Scientist: A helix tyrosine on this target meets all three of our nanobody's binding loops. The target is a Bacteroides response regulator transcription factor, possibly just one domain.

Its sequence is: MKILVIEDELATVRGSFELANLYAFDGNLQITFVVKSQDVNFQHMNEYAVVFVDISLANNSQMDGFSIMKKIHDEQPDILNKTIILTGNNKIEEKLQDQDVDFQKIKIVYKPASYKTIASVIKEKTERH

The starting nanobody is: QVQLQESGGGLVQPGGSLRLSCAASGSVSGTLDMGWYRQAPGKQRELVAAIYPNGITRYADSVKGRFTISRDNAKNTVYLQMNSLKPEDTAVYYCTALDEEEEDLYWGQGTQVTVSS

The predicted pose of the binder on its target:
Amino acid sequence: MKILVIEDELATVRGSFELANLYAFDGNLQITFVVKSQDVNFQHMNEYAVVFVDISLANNSQMDGFSIMKKIHDEQPDILNKTIILTGNNKIEEKLQDQDVDFQKIKIVYKPASYKTIASVIKEKTERH
Amino acid sequence: QVQLQESGGGLVQPGGSLRLSCAASGSVSGTLDMGWYRQAPGKQRELVAAIYPNGITRYADSVKGRFTISRDNAKNTVYLQMNSLKPEDTAVYYCTALDEEEEDLYWGQGTQVTVSS
Repeated sequence: MKILVIEDELATVRGSFELANLYAFDGNLQITFVVKSQDVNFQHMNEYAVVFVDISLANNSQMDGFSIMKKIHDEQPDILNKTIILTGNNKIEEKLQDQDVDFQKIKIVYKPASYKTIASVIKEKTERH
Repeated sequence: QVQLQESGGGLVQPGGSLRLSCAASGSVSGTLDMGWYRQAPGKQRELVAAIYPNGITRYADSVKGRFTISRDNAKNTVYLQMNSLKPEDTAVYYCTALDEEEEDLYWGQGTQVTVSS
């Protein structure tokens, strides 16, 4: 199962993602970390079961997280259902309402996120009941 | 604070074997998850193998049956026995320690493994 994580402060989250893999997925996740928006391969986004997008990418990236979400919506909208916003910003819901695209149904995970939370949201997006 | 020092890398022919060692020091306990990641040129660091404090192991599919991870908790040392090496195994190998409670990942400096004629 392939997971994409778009996050510029990789060291702050990688331990939690790797623990989620080991304890909840038996080490079977293939996690790709991308720290800059220009390194995201949008043409192959459908290969991922879950995509985490940090909204706060603007300083070191050509696109911020909102622009990434809009590009996903416009070019591969089926991926939006497997996309999770990763943010430390508690005002993100207001900023999402201001966008041209309705992102209000997208799952938000607030940092710092425990490995148990990460595992739970991955299962939520990939399991059917 | 955990410090990790790898050893045992080098140049080997296809089909050969190497044994990597990683000594952990600092505020280390036998409660850490220990492991090995690797990074080939132009690729991301990927999990190779992990060993829990209770001795349970995990392996990447690409190395199962060829690689064996083990640990000596008395020495705070983890080992990776790599057999039947292939050119695709060429990478920098990083020792890792994961603290489940703090969710911190520690990296060694890396040791180069090159599988080539």

Colleague: That is the target's Tyr23. Every structure and binding change here is computed by a model, not measured. Numbering runs sequentially along each chain, without an antibody scheme.

Scientist: The first step changes the binder by Ala50Val, Leu98Gln and Glu100Tyr. On the target, Ala50 touches Leu22, Leu98 lies against Gly15, Glu18 and Leu19, and Glu100 touches Tyr23 and hydrogen-bonds to Tyr115. What happens?

Colleague: The trio is predicted to be very harmful. No reliable pose emerges, so contacts can't single out a cause. The start remains the incumbent, our best so far.

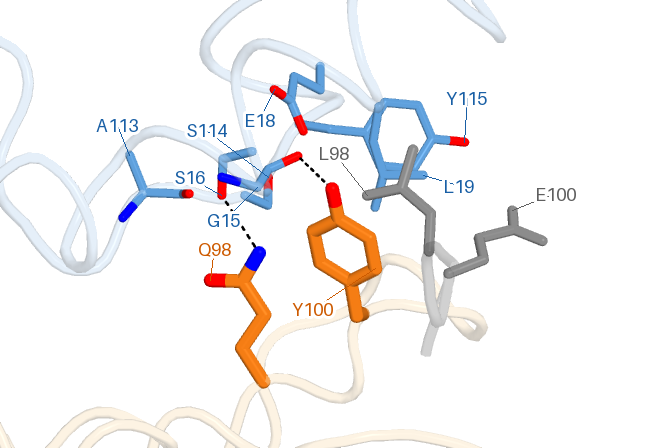
Glu100Tyr and Leu98Gln, with old side chains gray, new ones orange, and target residues including Glu18, Leu19 and Tyr115 blue. These views use one predicted model apiece and draw its polar contacts as dashes; only those that persist from model to model count as bonds in the text.

Scientist: What about Ser29Asp in CDR1 and Glu102Thr in CDR3? Neither original residue holds a steady contact.

Colleague: They are expected to help, and both carry forward. The new residues make no steady contact either, though the binder's Leu105 now reaches the target's Gly15. The contacts don't really explain the gain.

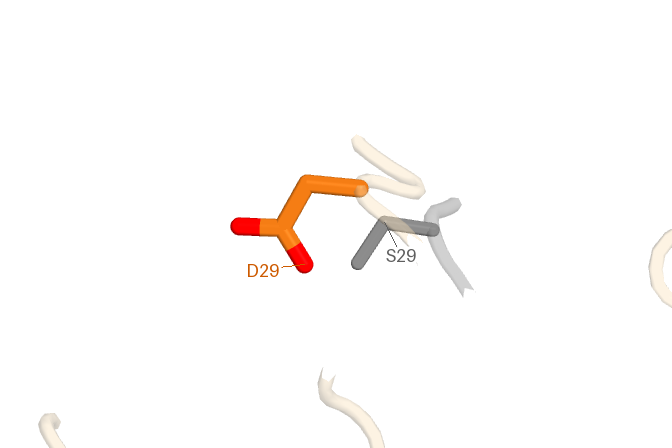
Ser29Asp, with no target residue near enough to draw.

Scientist: Next come Tyr52Trp and Glu103Gly. Tyr52 hydrogen-bonds to the target's Leu22 backbone. Glu103 hydrogen-bonds to the target's Ser16 and Tyr115 backbone, and touches Leu19 and Ser114.

Colleague: This pair is expected to hurt badly, and leaves no trustworthy pose. Glycine cannot make those side-chain bonds, which may matter, but so may tryptophan's bulk.

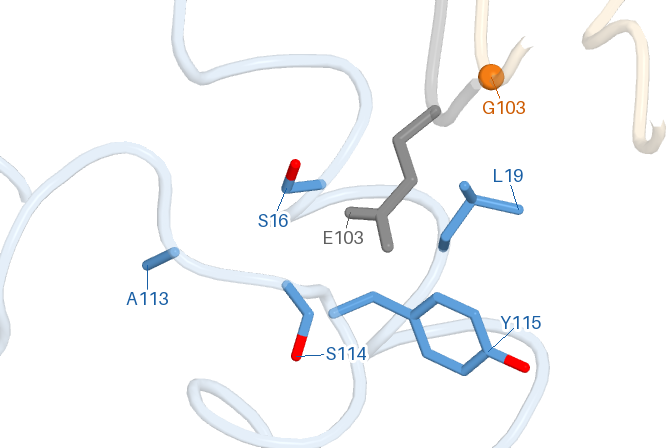
Glu103Gly overlaid on the earlier pose, near target Ser16, Ser114 and Tyr115.

Scientist: And Tyr52Ser with Glu100Asp? Those positions meet the target's Leu22 and its Tyr23 and Tyr115, respectively.

Colleague: Very harmful, by prediction, with the binder's placement uncertain. Aspartate keeps the charge but may be too short to reach the tyrosines, while serine gives up a whole ring's surface.

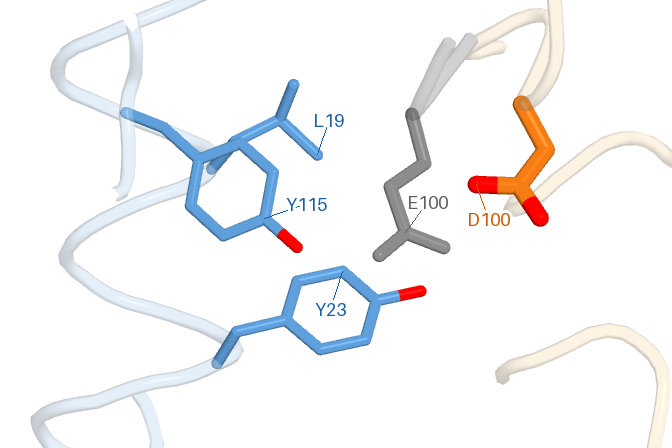
Glu100Asp overlaid on the earlier pose, near target Leu19, Tyr23 and Tyr115.

Scientist: Take Asp33Leu and Tyr52Gln. Asp33 hydrogen-bonds to the target's Tyr23, and Tyr52 to its Leu22 backbone.

Colleague: That step is predicted to be harmless but no real gain, so the incumbent stays. Both new residues touch the target's Tyr23, and Leu33 also meets its Leu22. The binder's Glu100 moves its hydrogen bond from Tyr115 to Tyr23, while its Arg45 and Leu47 lose contacts with the target's Arg14 and Gly27. New packing may offset the lost bonds.

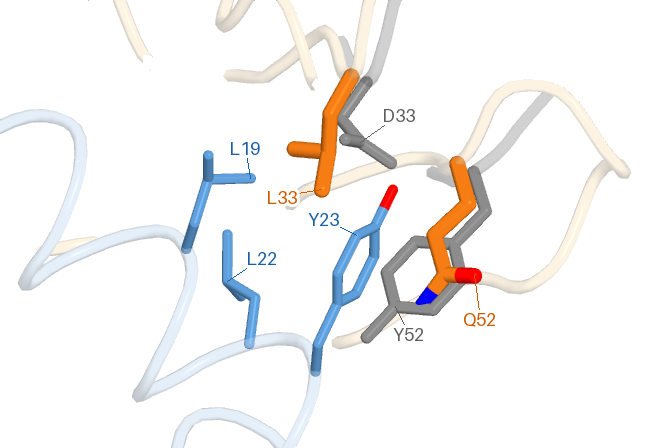
Asp33Leu and Tyr52Gln beside target Leu19, Leu22 and Tyr23.

Scientist: How do Glu103His and Leu105Ile fare? Glu103 bonds to the target's Ser16 and Tyr115, and Leu105 rests on its Arg14 and Gly15.

Colleague: They are expected to hurt greatly. No dependable pose results. Histidine probably cannot reproduce the carboxylate's bonds, though isoleucine's branching could also interfere.

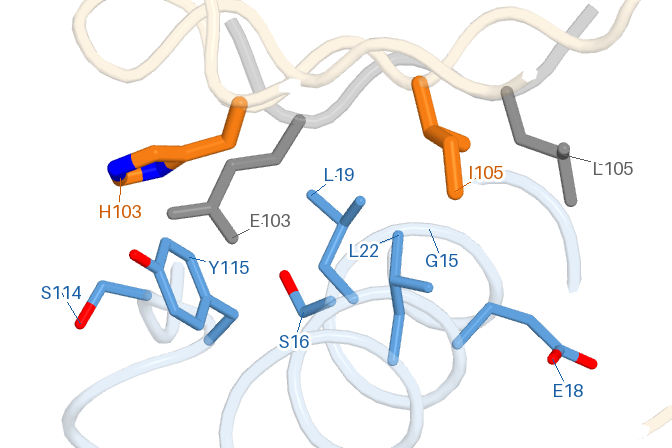
Glu103His and Leu105Ile near target Gly15, Ser16 and Tyr115.

Scientist: Now Leu98Arg and Glu103Tyr. Leu98 sits against the target's Gly15 and Leu19, and Glu103 has those same hydrogen bonds.

Colleague: The swaps are predicted to be severely harmful, and the pose is unresolved. Plausibly, a charge suits leucine's spot poorly and a ring is a poor substitute for glutamate.

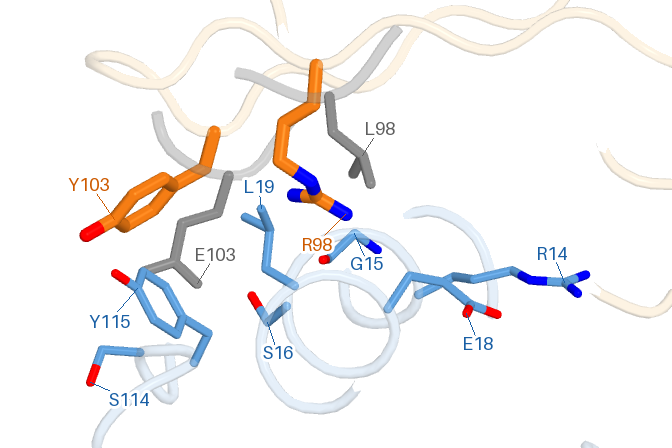
Glu103Tyr and Leu98Arg overlaid on the earlier pose, near target Gly15, Ser16, Leu19 and Tyr115.

Scientist: What of Tyr52Ile and Leu98Trp? The tyrosine contacts the target's Leu22, the leucine its Gly15 and Leu19.

Colleague: This step is expected to hurt. Ile52 meets the target's Tyr23, and Trp98 covers its Glu18, Leu19 and Leu22. The binder's Leu47 and Arg58 gain contacts with that Leu22, but Glu100 stops packing against the target's Tyr115. The large indole may nudge CDR3 out of place.

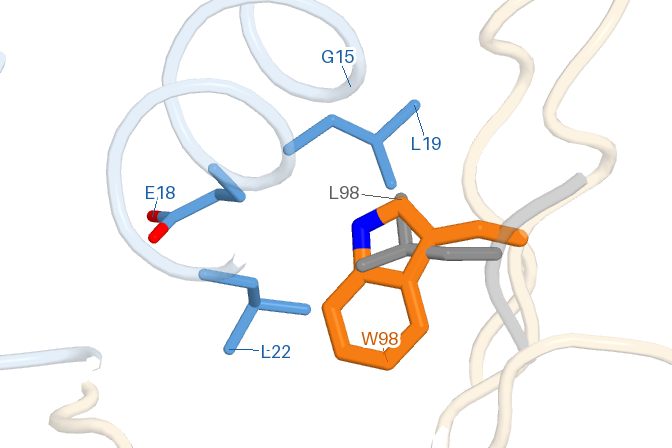
Leu98Trp beside target Gly15, Glu18, Leu19 and Leu22.

Scientist: Then Asp33Arg and Glu103Ala? Asp33 bonds to the target's Tyr23, and Glu103 to its Ser16 and Tyr115.

Colleague: Together they are predicted to be highly harmful, with no convincing pose. Alanine lacks glutamate's hydrogen-bond acceptors, a likely cost, but the charge reversal at 33 could contribute.

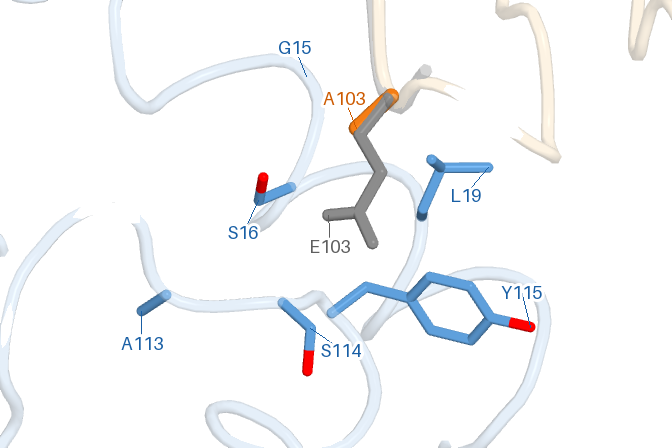
Glu103Ala overlaid on the earlier pose, near target Ser16, Leu19 and Tyr115.

Scientist: Consider Arg58Gln and Leu98Met. Arg58 forms a salt bridge with the target's Asp26, and Leu98 touches its Gly15 and Leu19.

Colleague: They are expected to hurt a great deal. The binder can't be placed with confidence. Neutral glutamine cannot keep the salt bridge, and flexible methionine may fit the helix less snugly.

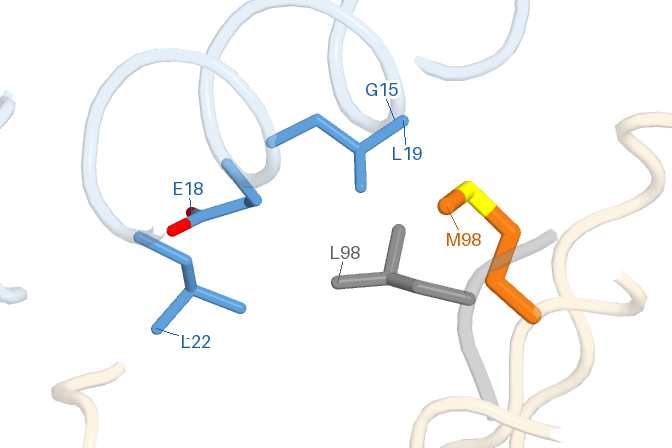
Leu98Met overlaid on the earlier pose, near target Gly15, Glu18 and Leu19.

Scientist: And Ala50Thr, Arg58Trp and Leu98Tyr? On the target, Ala50 meets Leu22, Arg58 meets Asp26, and Leu98 meets Gly15 and Leu19.

Colleague: The combination is predicted to be very harmful, again without a reliable pose. Crowding and the missing positive charge are both possible causes.

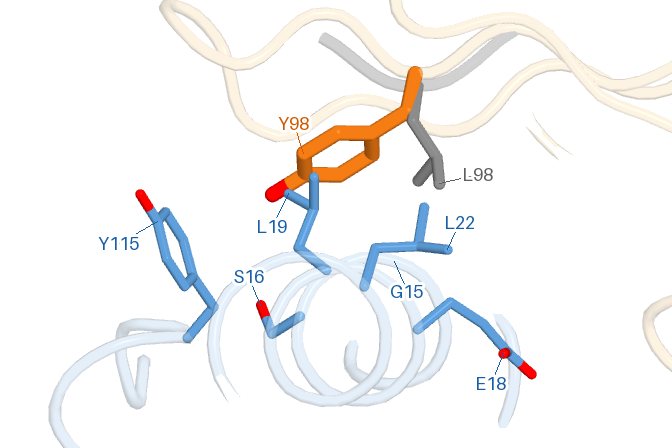
Leu98Tyr overlaid on the earlier pose, near target Gly15, Leu19 and Leu22.

Scientist: How about Asp99Asn and Leu105Met? Asp99 only grazes the target's Leu19, while Leu105 lies on its Arg14 and Gly15.

Colleague: These are predicted to be helpful, and both join the incumbent. Asn99 still just grazes, while Met105 keeps leucine's contacts and adds the target's Glu18. The longer reach may be responsible, though removing a negative charge could count too.

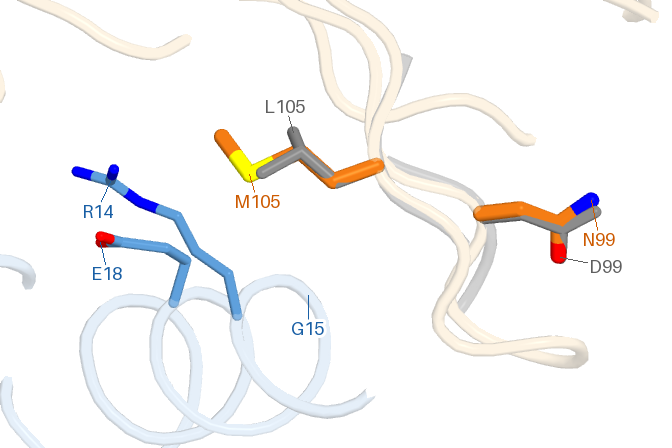
Leu105Met and Asp99Asn with target Arg14, Gly15 and Glu18.

Scientist: Next are Tyr52Val, Asn99Lys and Glu100Trp. On the target, Tyr52 now touches Leu22 and Tyr23, Asn99 brushes Leu19, and Glu100 touches Tyr23 and bonds to Tyr115.

Colleague: The step is expected to hurt severely. Val52 keeps only Tyr23 and Lys99 has no steady partner, though the binder's Arg58 picks up Leu22. Trp100 touches both target tyrosines but loses the hydrogen bond, which suggests packing alone may not suffice there.

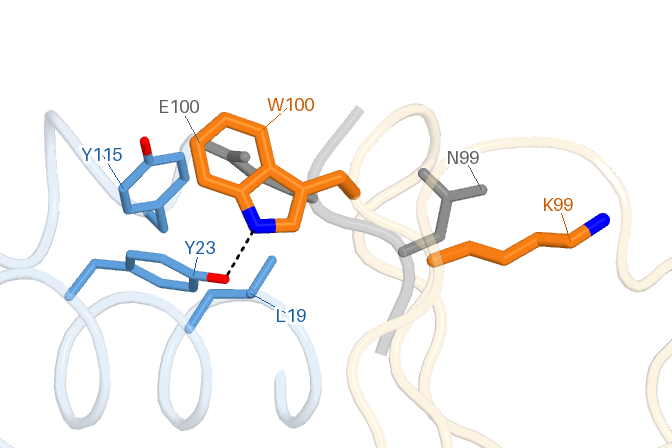
Glu100Trp and Asn99Lys near target Leu19, Tyr23 and Tyr115.

Scientist: What do Leu32Asp, Asp33Val and Tyr52Leu do? Leu32 has no steady contact. Asp33 bonds to the target's Tyr23, while Tyr52 touches that ring and bonds to the Leu22 backbone.

Colleague: They are expected to help, and all three are kept. Val33 and Leu52 nestle against Tyr23, while Asp32 has no steady contact. The binder's Leu47 and Arg58 now touch the target's Leu22, and Arg58 takes over the backbone bond. Compact nonpolar residues may suit the ring and let their neighbours settle closer, but no swap is isolated.

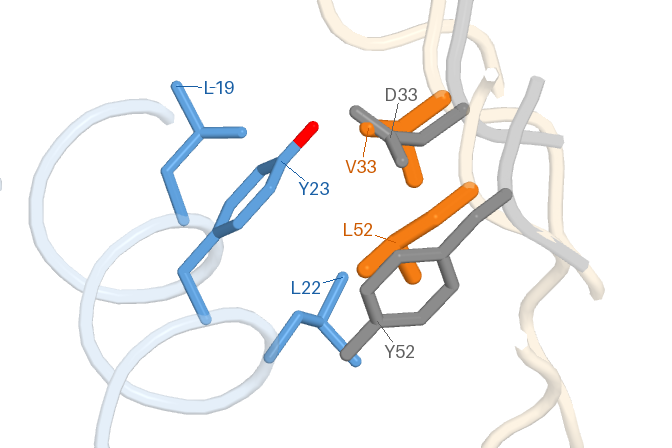
Asp33Val and Tyr52Leu beside target Leu19, Leu22 and Tyr23.

Scientist: And Leu52Thr, Arg58His and Glu103Ile? On the target, Leu52 touches Tyr23, Arg58 holds Leu22 and Asp26, and Glu103 bonds to Ser16 and Tyr115.

Colleague: That set is predicted to be very harmful. Thr52 still meets Tyr23, but His58 only leans on Leu22, and Ile103 touches just the target's Gly15. The binder's Val33, Arg45 and Leu47 also lose contacts. Losing two polar anchors probably loosens the whole interface.

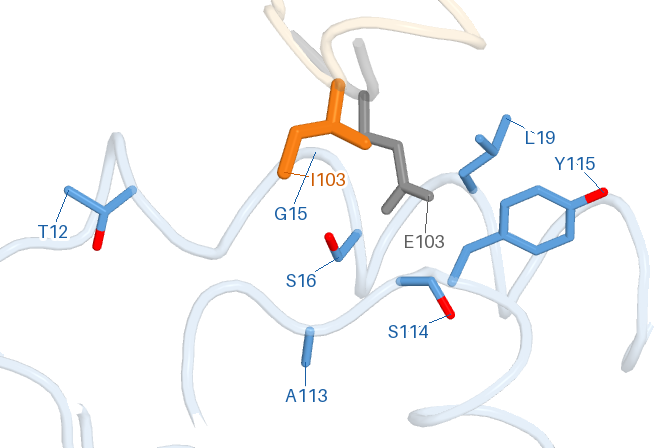
Glu103Ile near target Gly15, Ser16 and Tyr115.

Scientist: Which design comes out best overall?

Colleague: The incumbent carrying Ser29Asp, Leu32Asp, Asp33Val, Tyr52Leu, Asp99Asn, Glu102Thr and Leu105Met. It is predicted to bind far better than the start, with a confidently modelled interface.

Its sequence is: QVQLQESGGGLVQPGGSLRLSCAASGSVDGTDVMGWYRQAPGKQRELVAAILPNGITRYADSVKGRFTISRDNAKNTVYLQMNSLKPEDTAVYYCTALNEETEDMYWGQGTQVTVSS

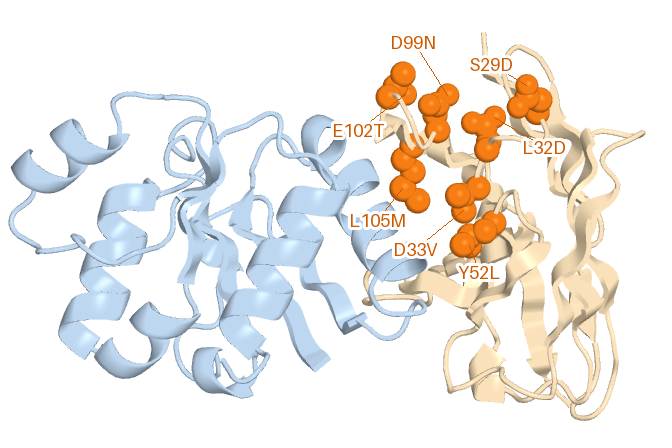
The final complex, with the target pale blue, the binder pale orange, and side chains changed from the start as orange spheres.

Scientist: So what does this target want from a binder?

Colleague: The predictions favor three polar anchors: Glu103 for the target's Ser16 and Tyr115 backbone, Glu100 for its Tyr23 and Tyr115, and Arg58 for its Asp26 and Leu22 backbone. Along the target's helix they favor modest nonpolar side chains: Val33 and Leu52 against its Tyr23, Ala50 and Leu47 against its Leu22, and Leu98 and Met105 around its Gly15 and Glu18. The binder's Tyr37, Gln44, Arg45 and Trp107 add framework contacts, though no step varies them.

They disfavor bulky or polar replacements for Leu98, and even methionine appears only in a losing step. Every step replacing an anchor is also expected to hurt badly. Since the swaps all come in groups, these are inferences, but they favor keeping the anchors and Leu98 while tuning the packing around them.